Side-chain swaps in a minibinder against Coccomyxa ribosomal protein S6

The target was ribosomal protein S6 from Coccomyxa, a component of the small ribosomal subunit. The sequence used may cover only one domain of it.

Target sequence: MPLYELFCMARPALARPDAAQLIRNIAGAVLSRDGVLTDIKSFGDRQLAYTIKRPGQRYEEAFMWQIDFAAPPSVLDNLKHLLKVDNRIIRYVFLKREPFKPLPTTYKVARQADKQLTSQQ

The site spanned a helix, neighboring strands and their loops. The target helix presented R16 and R24 among the nonpolar residues A19, A20, I23, A27, G28 and L31. The strands supplied V36 through D45 and the aromatic F63 and W65, while the loops added R11 through L14, D34 and G35.

Starting binder, a helical miniprotein of 68 residues: DSEIRATLRILERLIRELKKNNDSPRTRQTLRDLQRTYRKLKKGEKVSKETIINVLTEGWVDVFKQQQ

In silico complex, binder last:
């Protein structure tokens, strides 16, 4: 099952009920469709490096968070739609991650060297 | 078992963070709800997806709004 990271930026200073509803909608989209949350991260309200402009609005801050999750690709499509139609969301980014990382080349080389030395004895 | 273990890890983190600062009645209730859900899942009891979504949401908001 593919691994994803979703980084979200929403209107700053959301009231707790609005923040909870937004988070519940996103978490629900993952969990109710056979997805698994693997991590959650919040950065709080943060200053942006540059102003993001939307119709009638300028944002110099955003409420920022990230979720890491495993889910079928269909969940990704549903999340994109949910985020696109929610006017509290300023920006979102999905990153697909590899499920396993190979061992670093250094460890592999060191292991092969040890094996070779043992064989030559 | 990876799905339940991932949920348990997130619950453990949220519980740990809320134990550091739980002076409000709302935060203490959130902590109790997280702990109850954690114990049920660890015992292998069934917990509805709606319950898991609700406790993770409340715990997330309480912990992460505190970090501002």
């Amino acid at each position: 099952m593919p691994l994803y990271e979703l980084f979200c930026m929403a209107r700053p200073a959301l009231a707790r009920p609005d923040a909870a509803q937004l988070i519940r909608n996103i978490a629900g989209a993952v969990l109710s469709r056979d997805g698994v949350l693997t991590d959650i991260k919040s950065f709080g309200d943060r200053q942006l490096a540059y102003t993001i402009k939307r119709p009638g609005q300028r944002y110099e801050e955003a409420f920022m968070w990230q979720i890491d999750f495993a889910a079928p690709p269909s969940v990704l499509d549903n999340l994109k739609h949910l985020l696109k139609v929610d006017n509290r969301i300023i920006r979102y980014v999905f990153l697909k991650r590899e499920p396993f990382k190979p061992l670093p080349t250094t460890y592999k080389v060191a292991r092969q060297a040890d094996k070779q030395l043992t064989s030559q004895q | 078992d990876s799905e339940i273990r991932a949920t348990l890890r997130i619950l453990e983190r949220l519980i740990r963070e809320l134990k550091k600062n739980n002076d409000s009645p709302r935060t203490r209730q959130t902590l109790r709800d997280l702990q109850r859900t954690y114990r049920k899942l660890k015992k292998g009891e069934k917990v509805s997806k709606e319950t898991i979504i609700n406790v993770l949401t409340e715990g997330w908001v309480d912990v992460f709004k505190q970090q501002q």

Binder helix 1 lay along the target strand from V36 to I40, helix 2 came near target R16, and helix 3 made most of the remaining contacts. All structures and binding effects below were computed, and none was tested by experiment. Each design was compared with the baseline, meaning the best design up to that point.

1. Binding after the E3D swap in helix 1 was predicted to be about the same. Binder E3 had rested against target V36, which the shorter aspartate only grazed. The charge was unchanged, and the lost packing seemed to be worth little. The starting design remained the baseline.

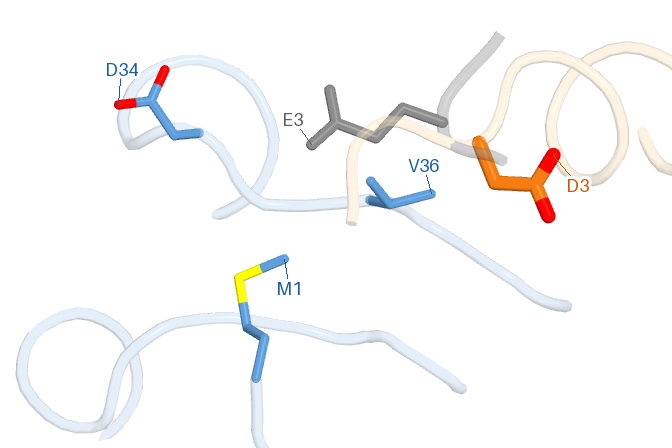
Binder swap E3D, with the old side chain in gray, the new one in orange, and target M1, D34 and V36 in blue. Only one of the repeated predictions is pictured each time, with dashes for its possible hydrogen bonds; the description keeps to bonds found in a majority of the models.

2. Following the swaps I10A, I53G and N54L, the binder was expected to hold the target less tightly. In the baseline, binder I10 lay across target L37 through I40, binder I53 sat against target R24, G28 and L31, and binder N54 hydrogen-bonded to R24. The variant could not be placed reliably, so its contacts were unknown. Lost nonpolar surface, a helix-weakening glycine and a missing hydrogen bond were all plausible causes, but no single swap could be blamed. None was kept.

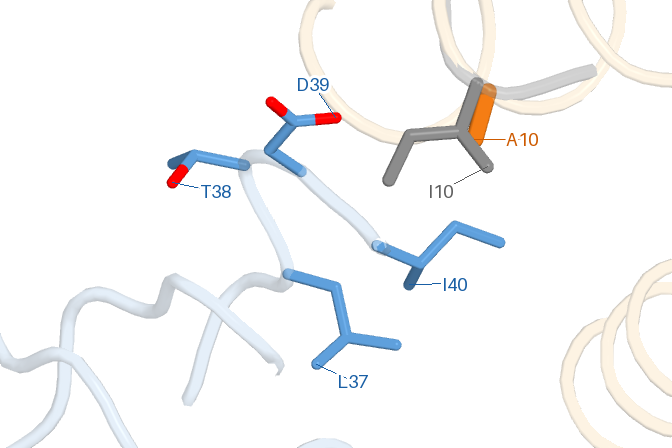
I10A laid onto the earlier design's pose, beside target L37, T38, D39 and I40.

3. For the K65Y design, the prediction was better binding. Binder K65, near the end of helix 3, had hardly reached target L14. The tyrosine hydrogen-bonded to the backbone of target L14 and A15 and leaned on R16 and A19. Elsewhere, binder I53 picked up target A27, and binder W60 traded target I67 for S42 and F63. A rigid ring tipped with a hydroxyl probably suited this junction of loop and helix, which offered both packing surface and exposed backbone. K65Y entered the baseline.

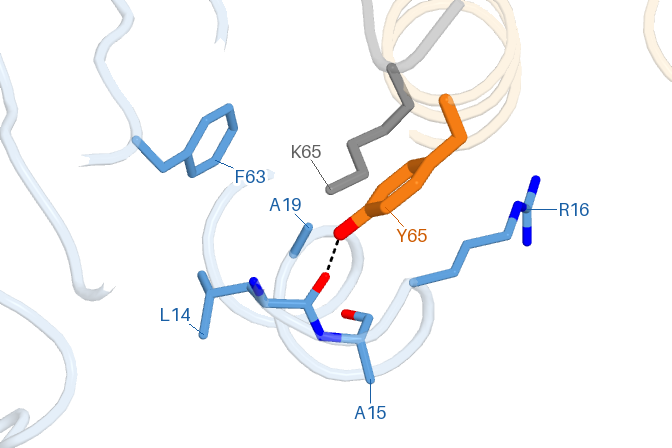
K65Y with target L14, A15, R16, A19 and F63.

4. The modeled complex with the binder bearing E58A was likely about as tight as the baseline's. Binder E58, in helix 3, had formed salt bridges with target R16 and R24, whereas alanine made no lasting contact. Binder W60 also shifted from target S42 and F63 back to I67. The salt bridges apparently gave little net benefit, as is common for charges that water can solvate, and alanine is well suited to a helix. The baseline kept E58.

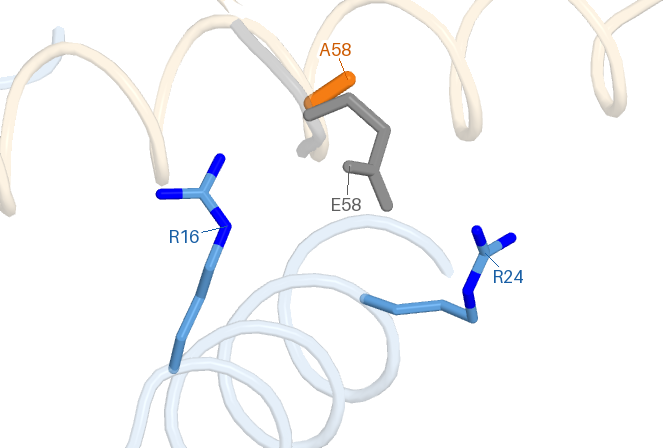
E58A with target R16 and R24.

5. Computed binding after E3R was stronger. The arginine lay against target V36 just as the glutamate had, so the contacts did not explain the gain. One possibility was that a positive charge suited the neighborhood of target D34 better than either glutamate or aspartate, although no salt bridge was seen. E3R was carried forward alongside K65Y.

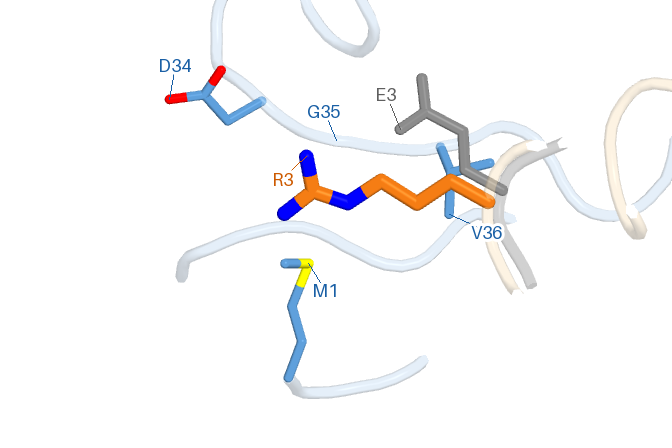
E3R with target M1, D34, G35 and V36.

6. Following V61F, the binder was predicted to grip the target far less tightly. Binder V61, in helix 3, had nestled against R16 and A20 of the target helix. No trustworthy placement emerged for the phenylalanine design. The two helices probably approached too closely here to admit an aromatic ring, and the swap was dropped.

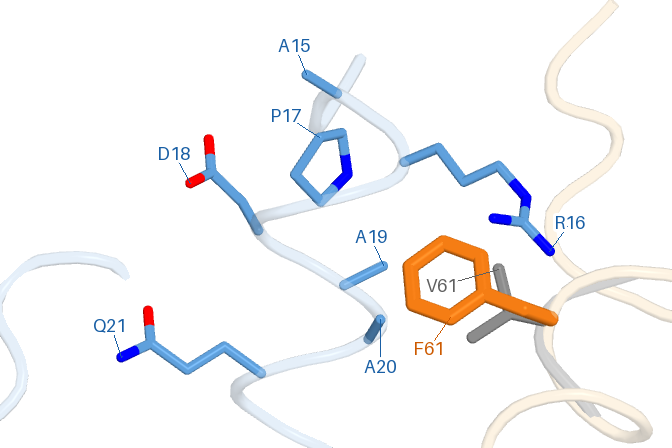
V61F laid onto the earlier design's pose, with target residues A15 through Q21.

7. The N54Y design bound the target worse in the model. Binder N54, in helix 3, had hydrogen-bonded to target R24, and the tyrosine found no steady partner. A short polar side chain appeared to put an oxygen within reach of the arginine, while the long ring may have carried its hydroxyl past it. N54 stayed.

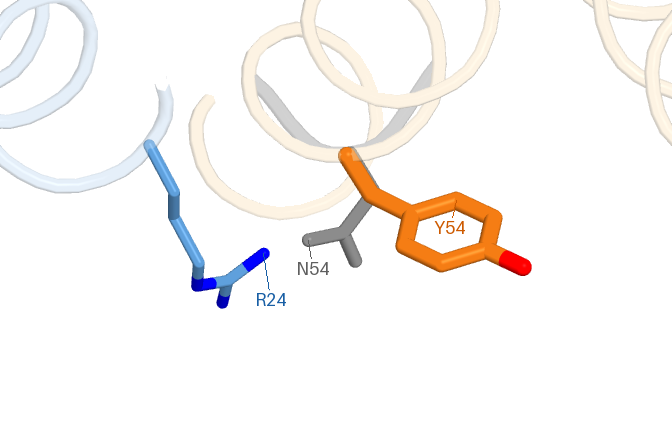
N54Y with target R24.

8. With the binder bearing E58G, the predicted complex was much looser than the baseline's. Binder E58 had a salt bridge to target R16 in this baseline, and the glycine design had no dependable bound arrangement. Loss of the charge was an unlikely explanation, since alanine had been tolerated in design 4. More probably, the flexibility of glycine destabilized helix 3, which bore most of the interface. The swap was discarded.

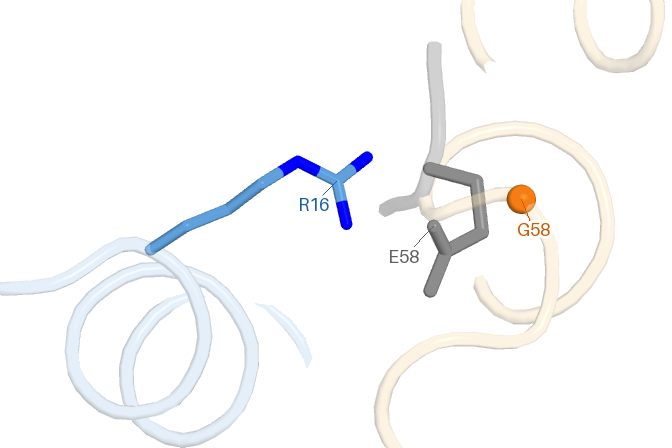
E58G laid onto the earlier design's pose, near target R16.

9. Binding after R26Q, in helix 2, was estimated to be essentially unchanged. Binder R26 had pressed against target R16, bringing two positive charges together, while the neutral glutamine only brushed it. Relief of repulsion may have offset the lost packing, or neither may have mattered much. The baseline retained R26.

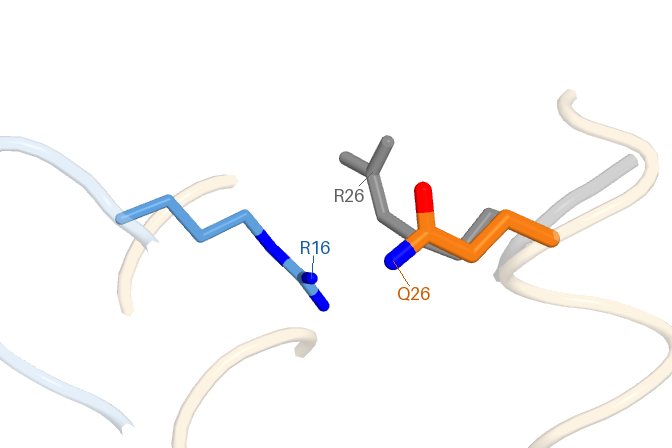
R26Q with target R16.

10. Following K49L, the binder was expected to bind about as tightly as the baseline. Binder K49, early in helix 3, had made a salt bridge with target D34, and leucine settled against target L31 and S32 instead. Binder A6 lost its contact with target T38, binder I53 lost target A27, and binder E58 lost its bridge to target R16. The new packing seemed at best to balance these losses, and the swap was not kept.

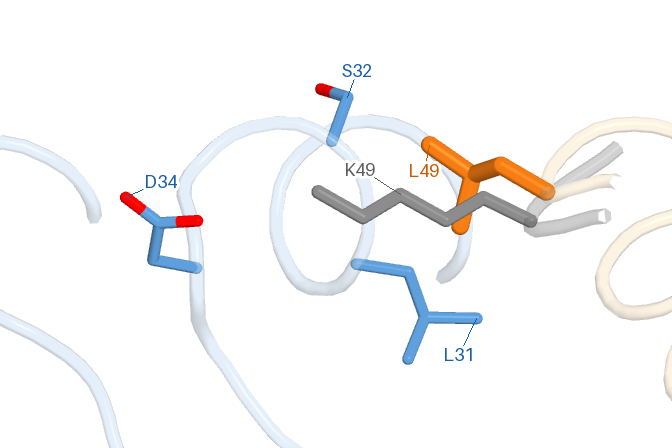
K49L with target L31, S32 and D34.

11. For the design combining I53L, F64Y and Y65S, the computed result was better binding. Binder L53 touched target R24, A27, G28 and L31, as isoleucine had. Binder F64 had lain against target S42, G44 and F63. The new tyrosine contacted target L14, A19, G44, D45 and F63, and hydrogen-bonded to D45 and the backbone of A13 and L14. Binder S65 gave up the old tyrosine's bonds to target L14 and A15 and scarcely met R16. New hydrogen bonds ran from binder R3, W60 and Q67 to the target backbone at G35, K41 and S42, respectively, while binder R13 lost its bond to target I40. Y64 appeared to take over the loop-anchoring role of Y65, but no swap was tested alone, so the credit belonged to the set. All three joined the baseline.

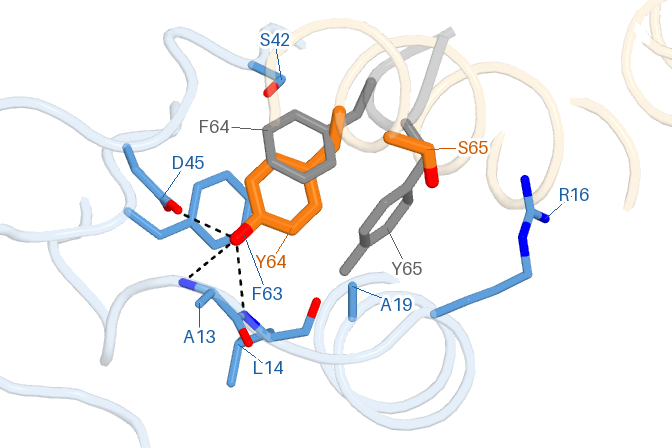
F64Y and Y65S with target A13, L14, R16, A19, S42, D45 and F63.

12. The complex of the target with the binder bearing I10F was modeled as far looser than the baseline's. Binder I10, in helix 1, had covered target L37, T38 and D39. The position of the variant on the target was uncertain, leaving no new contacts to inspect. The ring may have been too bulky for the interface as it was packed in this baseline. I10 was retained.

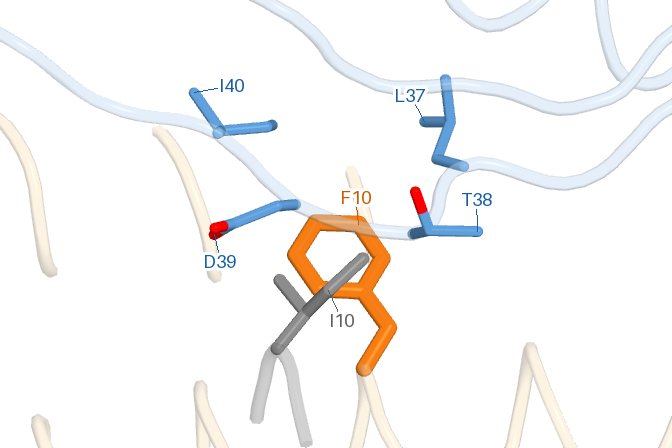
I10F laid onto the earlier design's pose, beside target L37 through I40.

13. Predicted binding after W60M, in helix 3, was stronger. Binder W60 had contacted target A19, I23, I40, K41, S42, F63 and W65, with a hydrogen bond to the K41 backbone. Methionine kept the packing against I23, I40, K41, S42 and W65 but lost the rest. Binder Y64 also stopped packing against target L14, and binder Q68 lost a hydrogen bond to that residue's backbone. These losses did not account for the gain. A slimmer, flexible side chain perhaps fitted the hydrophobic groove between target helix and strands with less strain. W60M was adopted.

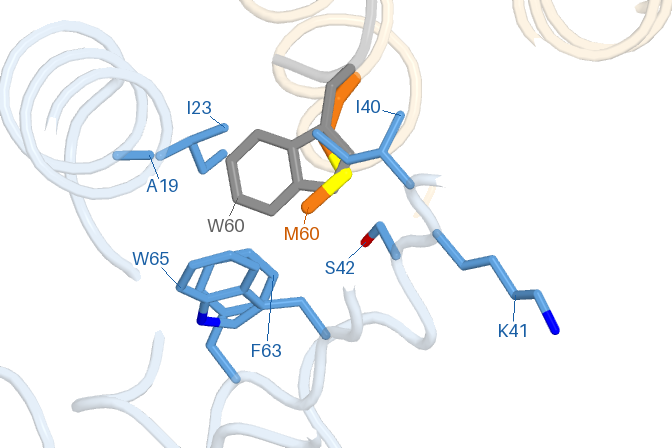
W60M with target A19, I23, I40, K41, S42, F63 and W65.

14. Following V61D, the binder was expected to hold the target much less tightly. Binder V61 had sat against target R16, A19 and A20, and modeling did not settle on a complex for the aspartate design. Despite the nearby arginine, burying a carboxylate against two alanines was probably costly. Together with V61F, this suggested that the position needed a side chain both small and nonpolar. V61 stayed.

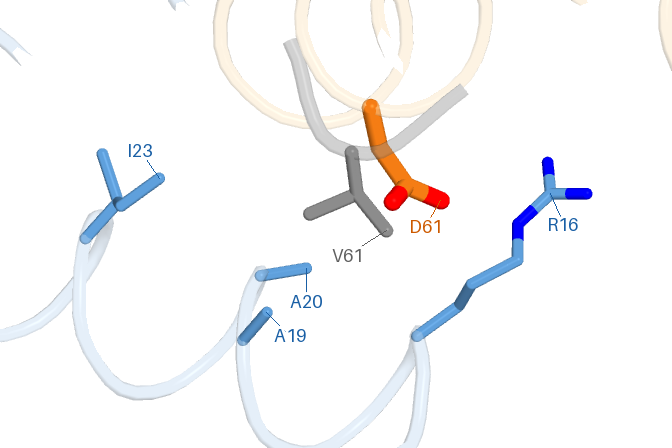
V61D laid onto the earlier design's pose, with target R16, A19, A20 and I23.

15. For I10F, now made on the baseline containing M60, the prediction was roughly equal binding. The phenylalanine kept the isoleucine's contacts with target L37, T38 and D39 and added I40. Binder R3, V61 and V63 gained contacts with target M1, I23 and I40, respectively. Binder A6 lost target T38, and binder T57 lost target A20 and I23. Only W60M separated this design from design 12, so the smaller residue at binder position 60 had plausibly made room for the ring near target I40. The swap brought no gain and was not kept.

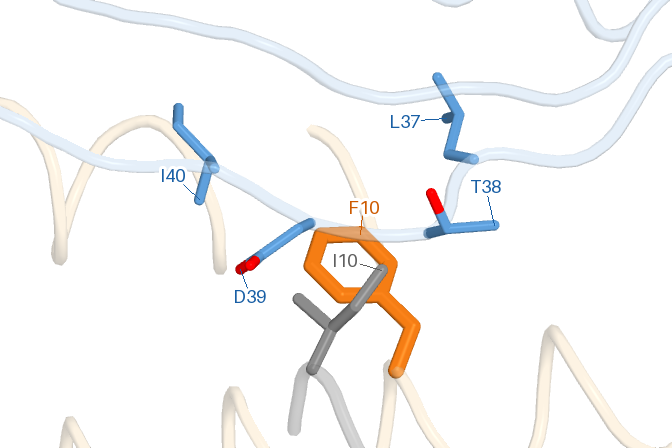
I10F with target L37, T38, D39 and I40.

16. The modeled complex with the binder bearing N54T was likely no tighter or looser than the baseline's. Threonine preserved the asparagine's hydrogen bond to target R24, and binder Q68 regained its bond to the target L14 backbone. Set beside N54Y, this supported the idea that a short polar residue served the position. The baseline was unchanged.

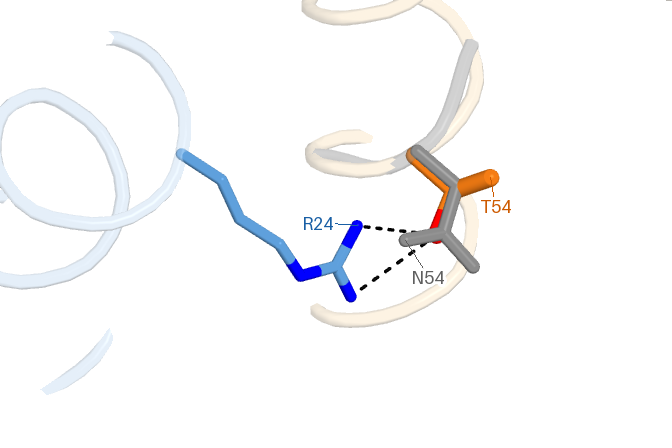
N54T with target R24.

The best overall was design 13, which was predicted to bind far better than the starting binder and had a confidently modeled interface. It differed from the start by E3R, I53L, W60M, F64Y and K65S, the last reached by way of tyrosine.

Final sequence: DSRIRATLRILERLIRELKKNNDSPRTRQTLRDLQRTYRKLKKGEKVSKETILNVLTEGMVDVYSQQQ

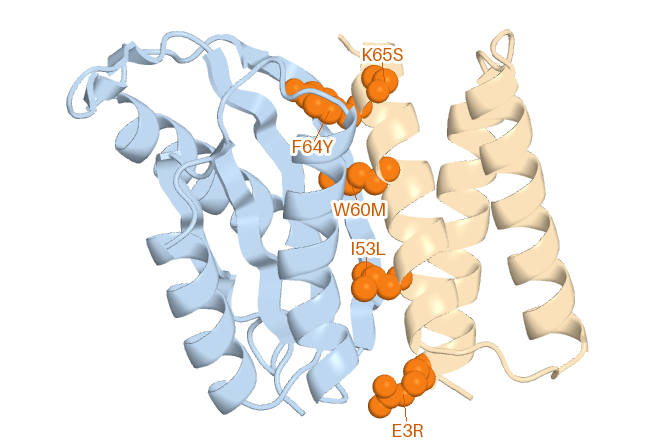
The whole final complex, with the target in pale blue, the binder in pale orange, and side chains that differ from the start as orange spheres.

The predictions favored a binder whose helix 3 laid modestly sized side chains along the target helix and the groove beside it. Binder L53 covered target R24, A27, G28 and L31, and binder T57 met target A20, I23 and R24. Binder position 60 did better with methionine than tryptophan against target I23, I40 and W65, and binder position 61 favored a small nonpolar residue against target A19 and A20. On helix 1, I10 covered the target strand, and phenylalanine matched it only alongside M60.

Around this core, the predictions favored a tyrosine near the end of helix 3 that could hydrogen-bond to the target backbone around L14, whether from binder position 65 or, within a combined swap, from 64. They also favored arginine over an acidic residue at binder position 3, and a short polar partner for target R24 at binder position 54. The charges of binder R26, K49 and E58 could each be removed at little predicted cost. The changes to avoid were a bulky ring or a negative charge at binder position 61, tyrosine at 54, glycine within helix 3, and large aromatic residues at 10 and 60 together.